Nanobody substitutions against the energy transducer TonB

The target is the energy transducer TonB from Nannocystis pusilla, possibly a single domain of it.

Target sequence: MSPRRRPATLGEYALLHKPDPPEHRLASIAREAGLADWTFVNRTTFCVEVDGTTGAVKTLRSTGIPRIDAVVRDTVDEWRFSPFEVDGKPVRVCSEARFDLRFPG

Starting nanobody, numbered sequentially rather than by an antibody scheme: QVKLQESGGGLVQPGGSLRLSCASSVPISSLHKMGWYRQAPGKQRELVAGITDDGTTLYADSVKGRFTISRDDAKNTVFLQMNSLTTEDTAVYYCNAGIDRGTRLDDYWGQGTQVTVSS

Backbone model:
Amino acid sequence: MSPRRRPATLGEYALLHKPDPPEHRLASIAREAGLADWTFVNRTTFCVEVDGTTGAVKTLRSTGIPRIDAVVRDTVDEWRFSPFEVDGKPVRVCSEARFDLRFPG
Amino acid sequence: QVKLQESGGGLVQPGGSLRLSCASSVPISSLHKMGWYRQAPGKQRELVAGITDDGTTLYADSVKGRFTISRDDAKNTVFLQMNSLTTEDTAVYYCNAGIDRGTRLDDYWGQGTQVTVSS
């Protein structure tokens, strides 16, 4: 059966496993730091390796709370993708993820 | 669309005080939060103080009891009163504002104002 894939683009690849930052870890940090009703935007860079794992995970825009940034990096490090392909060959692709973090009171 | 302008930074001796101001180009009553962050050379930006639209305040542990955040809606301005300053408070201070649009948090930053605490 011939595959119906179009040429590889970032928008066409399936995400195999992409957990959100764990709410229980974030809630614990928020309680300790008194973050009720506060919001943060984090930006984290990563690369999808040729085997579909993520690497080179770095905080691009910090929340200003290092423990929260670390939870986000740990989360992105768990992501798994179908390998990206160009002309049928797997390629390493780097990208950025944005996290909108809300801590309701 | 939201423009923030900090003022009030400068050079001050240890034990001194400064008051930072952040003027907003829009009514601050339309913003869900405003706050102050700081970044010293070679360090990551850190949250210093915040105030939400309902008046809830928060402070980093390193500044509690010394710094006070406040707002004046009539002046579209947020203030940071900084007392008992030490050399560890030397940094560029950035004003931040946010709007929760539901599907996206909009985040706005000023250009920063330098605070230097030195003998």
């Amino acid at each position: 059966m011939s595959p119906r894939r179009r040429p590889a683009t970032l928008g066409e690849y399936a995400l195999l496993h992409k957990p959100d930052p764990p709410e229980h870890r974030l809630a614990s940090i928020a309680r300790e730091a008194g973050l009720a009703d506060w919001t943060f935007v984090n930006r984290t860079t990563f690369c999808v390796e040729v085997d579909g794992t993520t690497g080179a995970v770095k905080t691009l825009r910090s929340t200003g709370i290092p423990r929260i940034d670390a939870v986000v990096r740990d989360t992105v490090d768990e992501w798994r993708f179908s390998p990206f392909e160009v002309d049928g060959k797997p390629v390493r692709v780097c990208s950025e993820a944005r996290f909108d973090l809300r801590f309701p009171g | 669309q939201v423009k923030l302008q900090e003022s009030g930074g400068g050079l001050v001796q240890p034990g001194g005080s400064l008051r930072l101001s952040c003027a907003s180009s829009v009514p601050i009553s339309s913003l869900h939060k405003m706050g102050w962050y700081r970044q010293a050379p070679g360090k990551q930006r850190e949250l210093v103080a915040g105030i939400t639209d309902d008046g809830t305040t928060l402070y980093a542990d390193s500044v509690k009891g010394r710094f006070t955040i406040s707002r004046d809606d009539a002046k579209n301005t947020v203030f940071l009163q900084m007392n008992s300053l030490t050399t560890e408070d030397t940094a560029v201070y950035y004003c931040n504002a946010g709007i929760d649009r539901g599907t996206r948090l909009d985040d706005y930053w000023g250009q920063g104002t330098q605070v230097t605490v030195s003998s």

Every structure here is computed, and every statement about binding comes from a predicted interface rather than a measurement.

Step 1 makes K33N/T52N/D53S in the binder. Versus the parent, here the starting design, the variant is predicted to be the weaker binder. In the parent, K33 of CDR1 lies against target W38 and hydrogen bonds to the backbone of target T39. In CDR2, T52 rests on target D37 and W38, while D53 has no lasting contact. The variant has no reliable pose. The shorter N33 may fall short of the target backbone, but the three effects cannot be separated.

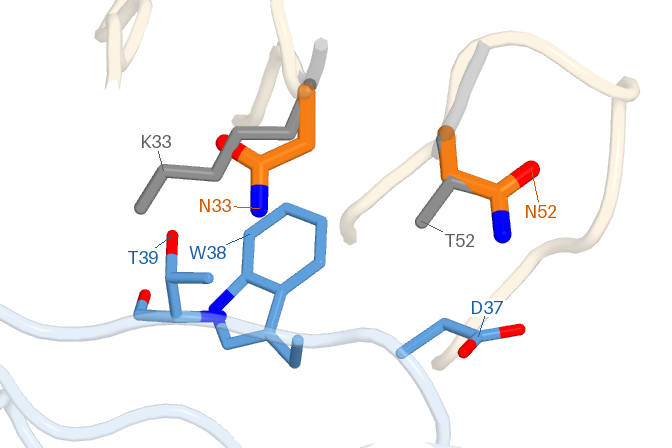
K33N and T52N overlaid on the parent's pose near target D37, W38 and T39, with old side chains gray, new ones orange and target residues blue. Dashes in these pictures mark polar contacts in a single prediction; the text follows the consensus of the predictions, so the two can differ.

Step 2 makes D107S in CDR3. With it, the binder's predicted hold on the target loosens. D107 sits against target V41, and the serine variant cannot be placed with confidence. Serine gives up both size and charge, and either could matter.

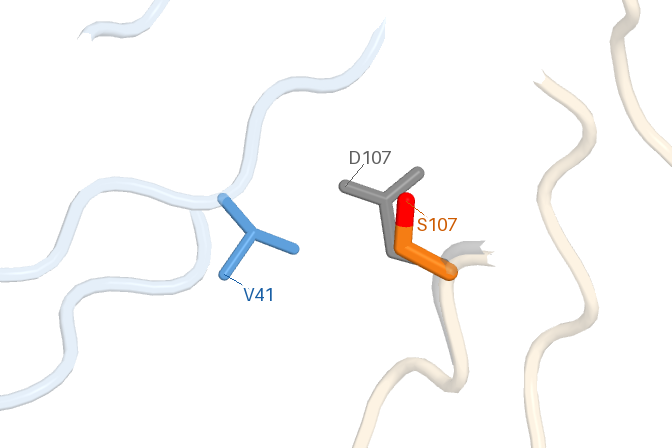
D107S overlaid on the parent's pose beside target V41.

Step 3 makes D107L. The variant is expected to bind less avidly than the parent. Leucine looks like a natural partner for target V41, yet no dependable pose emerges. The aspartate may supply something besides packing, such as support for the loop's shape.

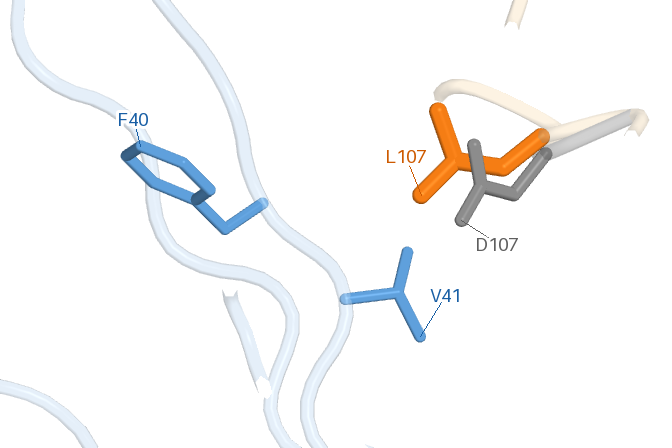
D107L overlaid on the parent's pose near target F40 and V41.

Step 4 makes T52L/D107E. The variant binds worse, by prediction, and its placement is uncertain. Leucine removes the hydroxyl beside target D37 and W38, while glutamate keeps the charge next to target V41 but extends it by one carbon. Either could be responsible.

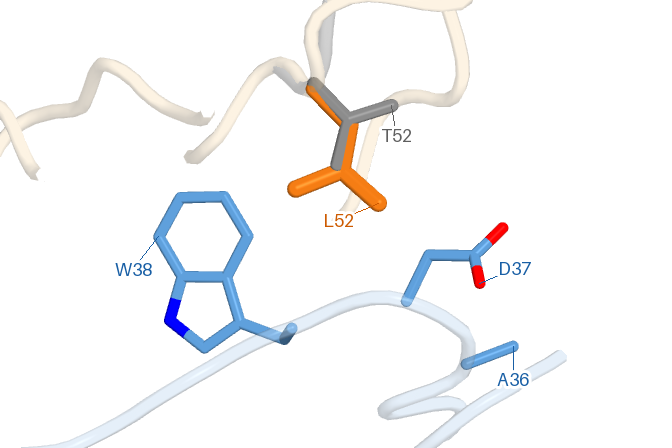
T52L overlaid on the parent's pose near target A36, D37 and W38.

Step 5 makes T52R/L58W/D107W. Versus the parent, this is computed to be the weaker binder. T52 and L58 of CDR2 both touch target W38, and D107 touches target V41. All three become much larger, so crowding is plausible, although there is no trustworthy pose to confirm it.

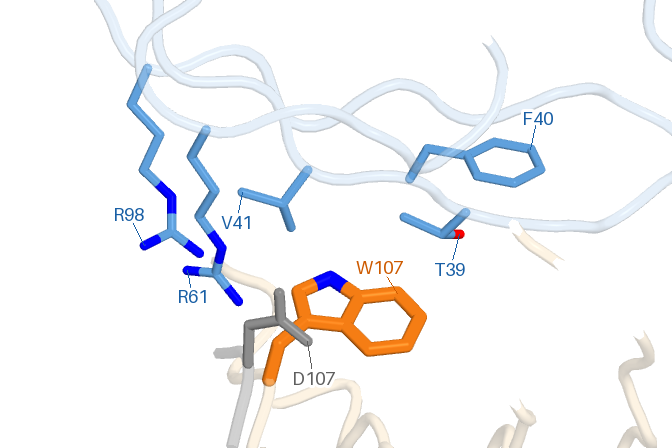
D107W with target T39, F40, V41, R61 and R98.

Step 6 makes G50T/I51V in CDR2. The modelled hold on the target loosens. Both parent residues only graze target W38, and the variant finds no convincing pose. Such light contacts explain little, though a branched threonine may not fit the space a glycine occupies.

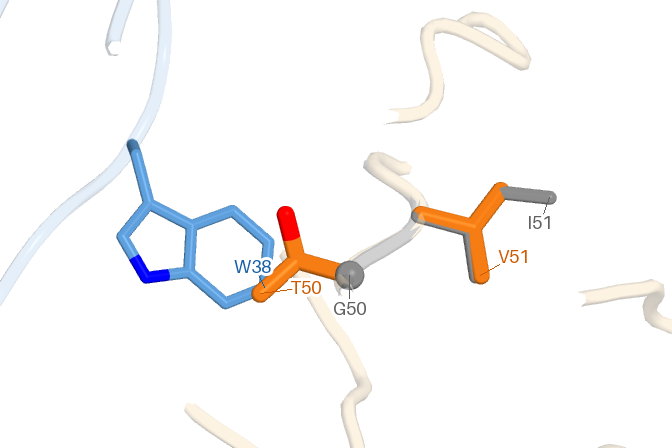
G50T and I51V overlaid on the parent's pose beside target W38.

Step 7 makes I51V/D100Q. The variant is predicted to bind less avidly than the parent, and it cannot be positioned reliably. Binder D100, in CDR3, forms a salt bridge with target R102 that neutral glutamine cannot reproduce. That is a reasonable suspect, but I51V is shared with the previous step and may contribute.

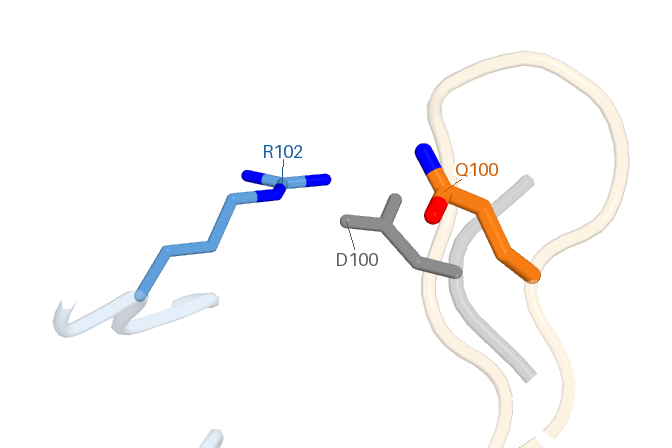
D100Q overlaid on the parent's pose beside target R102.

Step 8 makes I51M alone. The variant is expected to bind worse, with no settled pose. The faint contact between I51 and target W38 does not account for this. The isoleucine may instead help to brace CDR2 from within the nanobody.

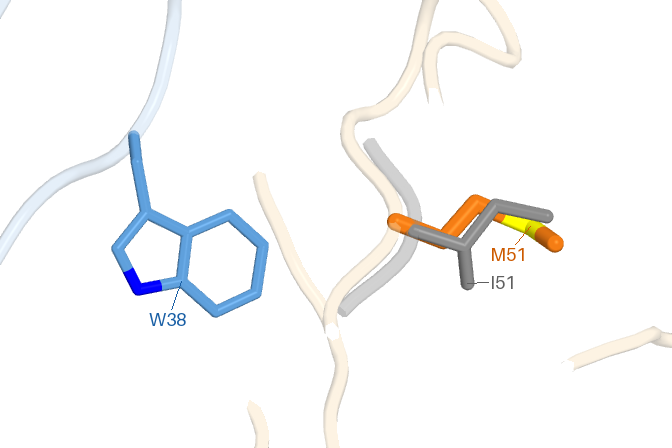
I51M overlaid on the parent's pose beside target W38.

Step 9 makes I51L/G102E. Versus the parent, the variant is predicted to be the weaker binder. Binder G102, in CDR3, hydrogen bonds through its backbone to target R102. Glutamate would complement that arginine's charge, but no credible pose shows such a pairing. With I51 also changed, the cause stays open.

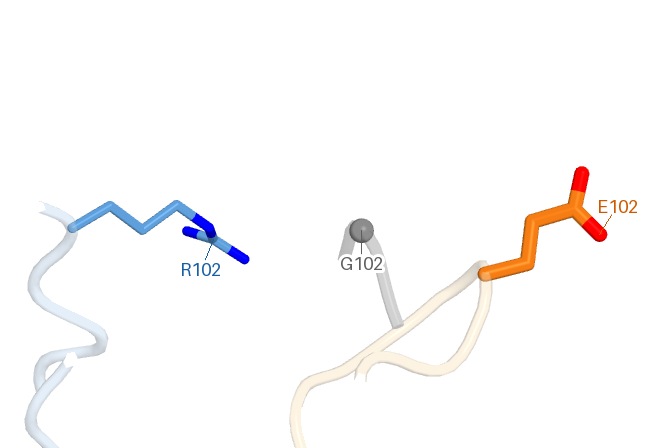
G102E overlaid on the parent's pose beside target R102.

Step 10 makes D54S in CDR2. With it, the predicted hold on the target tightens. D54 places a negative charge close to target D37, whereas S54 hydrogen bonds to that residue. Trading repulsion for a hydrogen bond is the likely benefit. Binder K33 also gains a hydrogen bond to target T39, and framework Y37 settles against target G64. This variant becomes the parent.

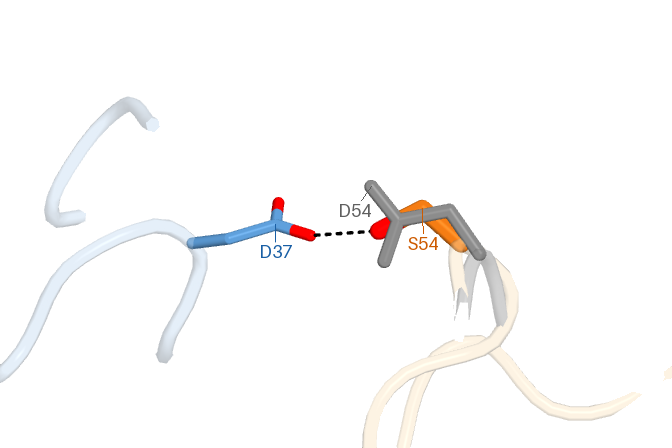
D54S beside target D37.

Step 11 makes G35Y/L58V/R104F. The variant is expected to bind far less avidly than the parent, and it has no dependable pose. Tyrosine adds a large ring where binder G35 just brushes target W38, and valine shortens the side chain at 58 that leans on the same tryptophan. In CDR3, R104 packs against target R98 despite the like charges of R98 and R43 nearby. Any relief from removing its charge is hidden in the combined result.

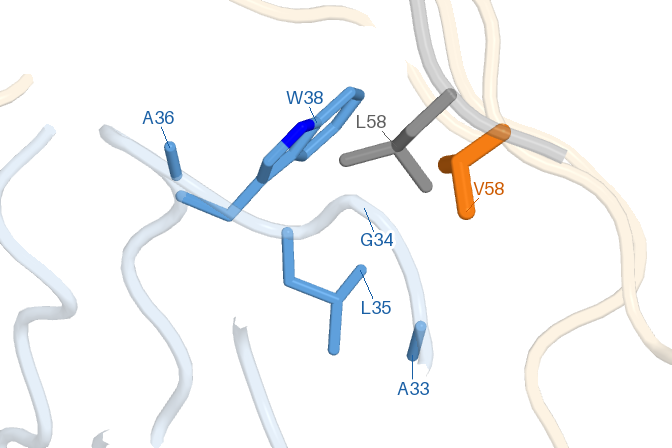
L58V with target A33, G34, L35, A36 and W38.

Step 12 makes L31F/K33Q in CDR1. The variant binds better, by prediction. Position 31 has no consistent target contact as either leucine or phenylalanine. Q33 keeps the lysine's contact with target W38 and its bond to the T39 backbone, and it packs against T39 in place of the second hydrogen bond. Binder T56 gains a hydrogen bond to target D37, while binder L47 loses contact with target W38 and binder L105 with target D100 and R102. A long neutral side chain may suit this arginine-rich target better than lysine, though neither substitution is tested alone. Both carry forward.

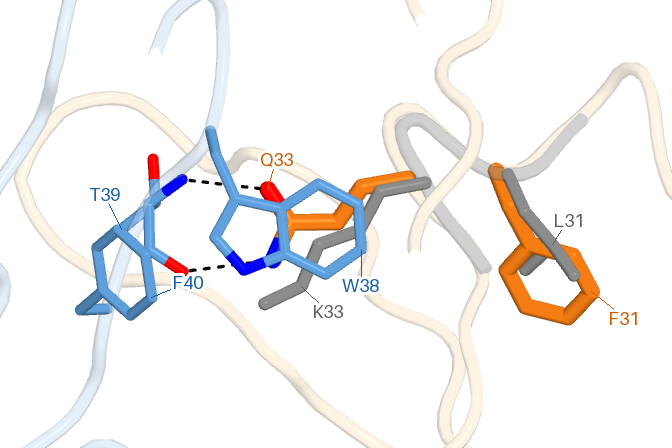
K33Q and L31F with target W38, T39 and F40.

Step 13 makes T52L/G98Q/L105I. Versus the parent, the variant is predicted to be the stronger binder. L52 still lies against target D37 and W38 but lacks the threonine's hydrogen bond to D37. In CDR3, binder Q98 hydrogen bonds to target T39, where glycine had no regular contact. I105 keeps the leucine's packing with target T39 and V41 and its backbone bonds to target R98 and D100, and it restores packing with target D100 and R102.

Elsewhere, binder Q33 trades its packing on T39 for another hydrogen bond, and framework R45 makes a backbone hydrogen bond to target S62. Binder S54 and T56 both let go of target D37. The gains along the target's strands seem to outweigh those losses, but no single substitution can take the credit. The presence of T52L here suggests that D107E was the problem in step 4, although the background differs. All three substitutions pass into the new parent.

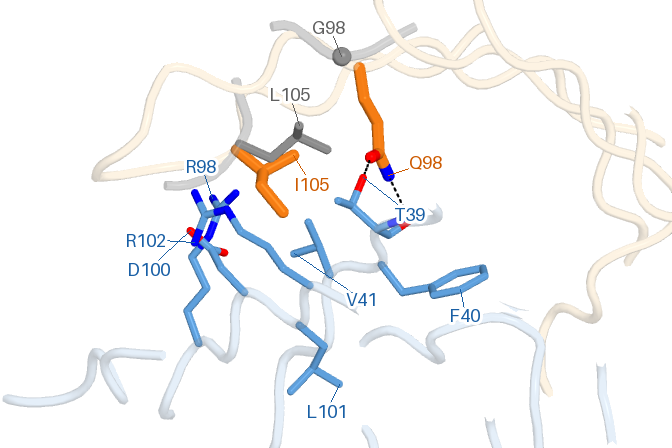
L105I and G98Q with target T39, F40, V41, R98, D100, L101 and R102.

Step 14 makes G102D. The modelled hold on the target is essentially unchanged. Binder D102 makes the same backbone hydrogen bond to target R102 as glycine does and adds no salt bridge. A backbone contact needs no particular side chain, which may explain the tie. The parent keeps its glycine.

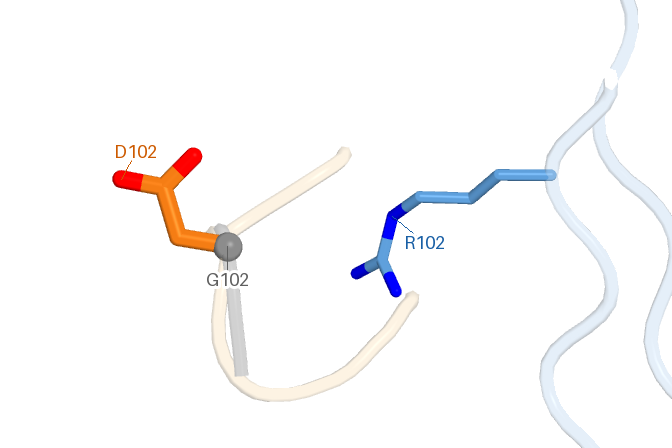
G102D beside target R102.

Step 15 makes D100E/G102D. The variant is expected to bind far less avidly than the parent. Binder E100 still forms the salt bridge with target R102, but binder D102 no longer holds a contact. Binder Q33 and Q98 each lose a hydrogen bond to target T39, and L47 shifts from target F40 to W38. New contacts from Q33 to T39 and from binder Y37 to W38 do not appear to compensate. Since G102D alone is neutral, the loss points to D100E or to the pairing, perhaps because the longer acid displaces CDR3.

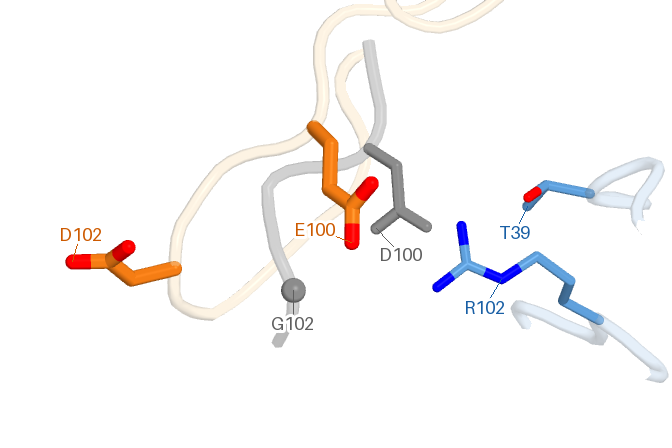
D100E and G102D with target T39 and R102.

Step 16 makes G50A/D107R. The variant binds far worse, by prediction, and cannot be placed reliably. Alanine adds a methyl group at the edge of target W38. Arginine reverses the charge beside target V41, on a face that already carries R98. Either change could be harmful.

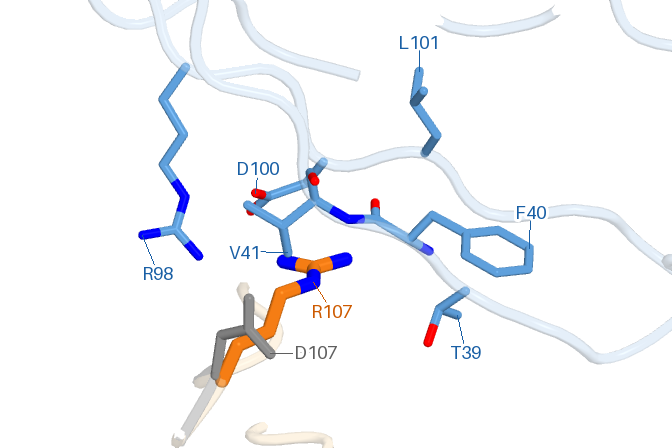
D107R overlaid on the parent's pose near target T39, F40, V41, R98, D100 and L101.

Step 17 makes L52I/I105V/D107M. Versus the parent, the variant is computed to be a much weaker binder, with no convincing pose. Isoleucine moves the branch point beside target D37 and W38, and valine trims the side chain that spans target T39, V41, D100 and R102. Methionine removes the aspartate next to V41. Because replacing D107 is unfavorable even alone, this says little about the other two changes.

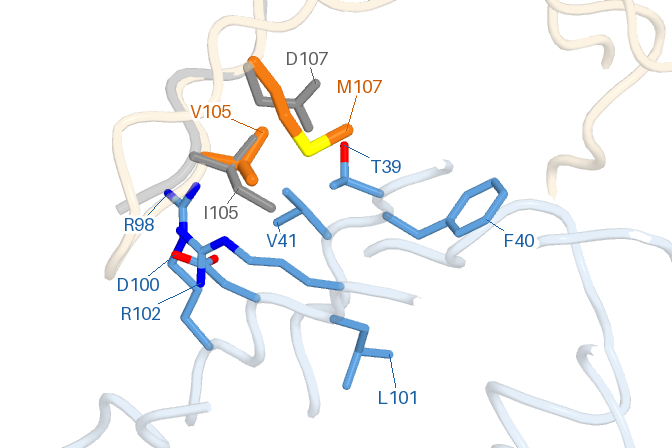
I105V and D107M overlaid on the parent's pose near target T39, F40, V41, R98, D100, L101 and R102.

Step 18 makes L52Y/D100S. The predicted hold on the target loosens greatly. The binder adopts a different pose, in which Y52 leaves target D37 and W38 to lie against T59, S62 and D69, with a hydrogen bond to D69. Binder S100 hydrogen bonds to target R73, and the salt bridge with R102 is gone. A bulky ring and a missing charge could each destabilize the earlier arrangement, and the new contacts appear to be a poor replacement.

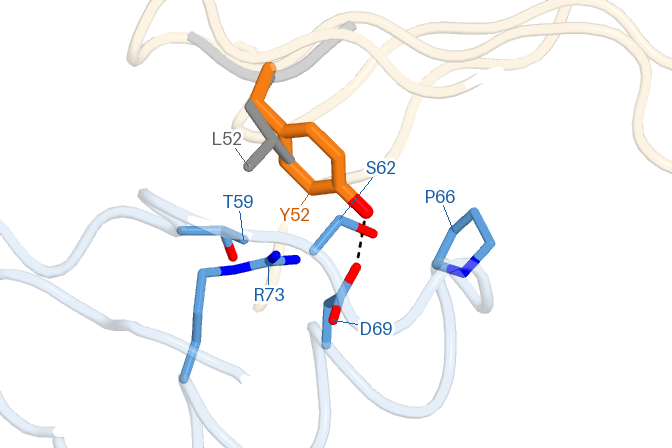
L52Y with target T59, S62, P66, D69 and R73, with the parent laid onto the variant's pose.

The best design is the one from step 13, which carries L31F/K33Q/T52L/D54S/G98Q/L105I. It is predicted to bind far better than the start, with moderate confidence in the modelled interface.

Final sequence: QVKLQESGGGLVQPGGSLRLSCASSVPISSFHQMGWYRQAPGKQRELVAGILDSGTTLYADSVKGRFTISRDDAKNTVFLQMNSLTTEDTAVYYCNAQIDRGTRIDDYWGQGTQVTVSS

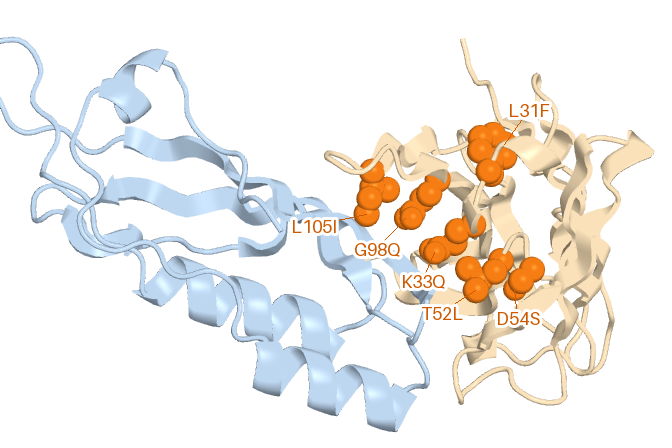
The whole final complex, with the target pale blue, the binder pale orange and side chains that differ from the start as orange spheres.

The predictions favor a binder that covers the target strand from D37 to V41 and the strand from R98 to R102. Target W38 is met by leucines at binder positions 52 and 58 and by Q33. Target T39 takes hydrogen bonds from binder H32, Q33 and Q98, which argues for polar side chains long enough to reach it. A branched hydrophobic residue at binder 105 spans both strands, while a short acid at binder 100 pairs with target R102. Binder 102 contributes through its backbone and accepts glycine or aspartate. The framework also takes part, with Y37, Q44, R45 and L47 together contacting target F40, T59, S62 and G64.

The predictions also favor a small neutral residue over aspartate at binder 54, near target D37. They argue for keeping binder D107 and I51, since every variant that replaces either is computed to bind worse, even though their contacts do not show why. Lengthening or neutralizing binder D100, enlarging binder G35 or G50, and placing very bulky side chains around target W38 all look unfavorable, though that evidence comes only from combined substitutions.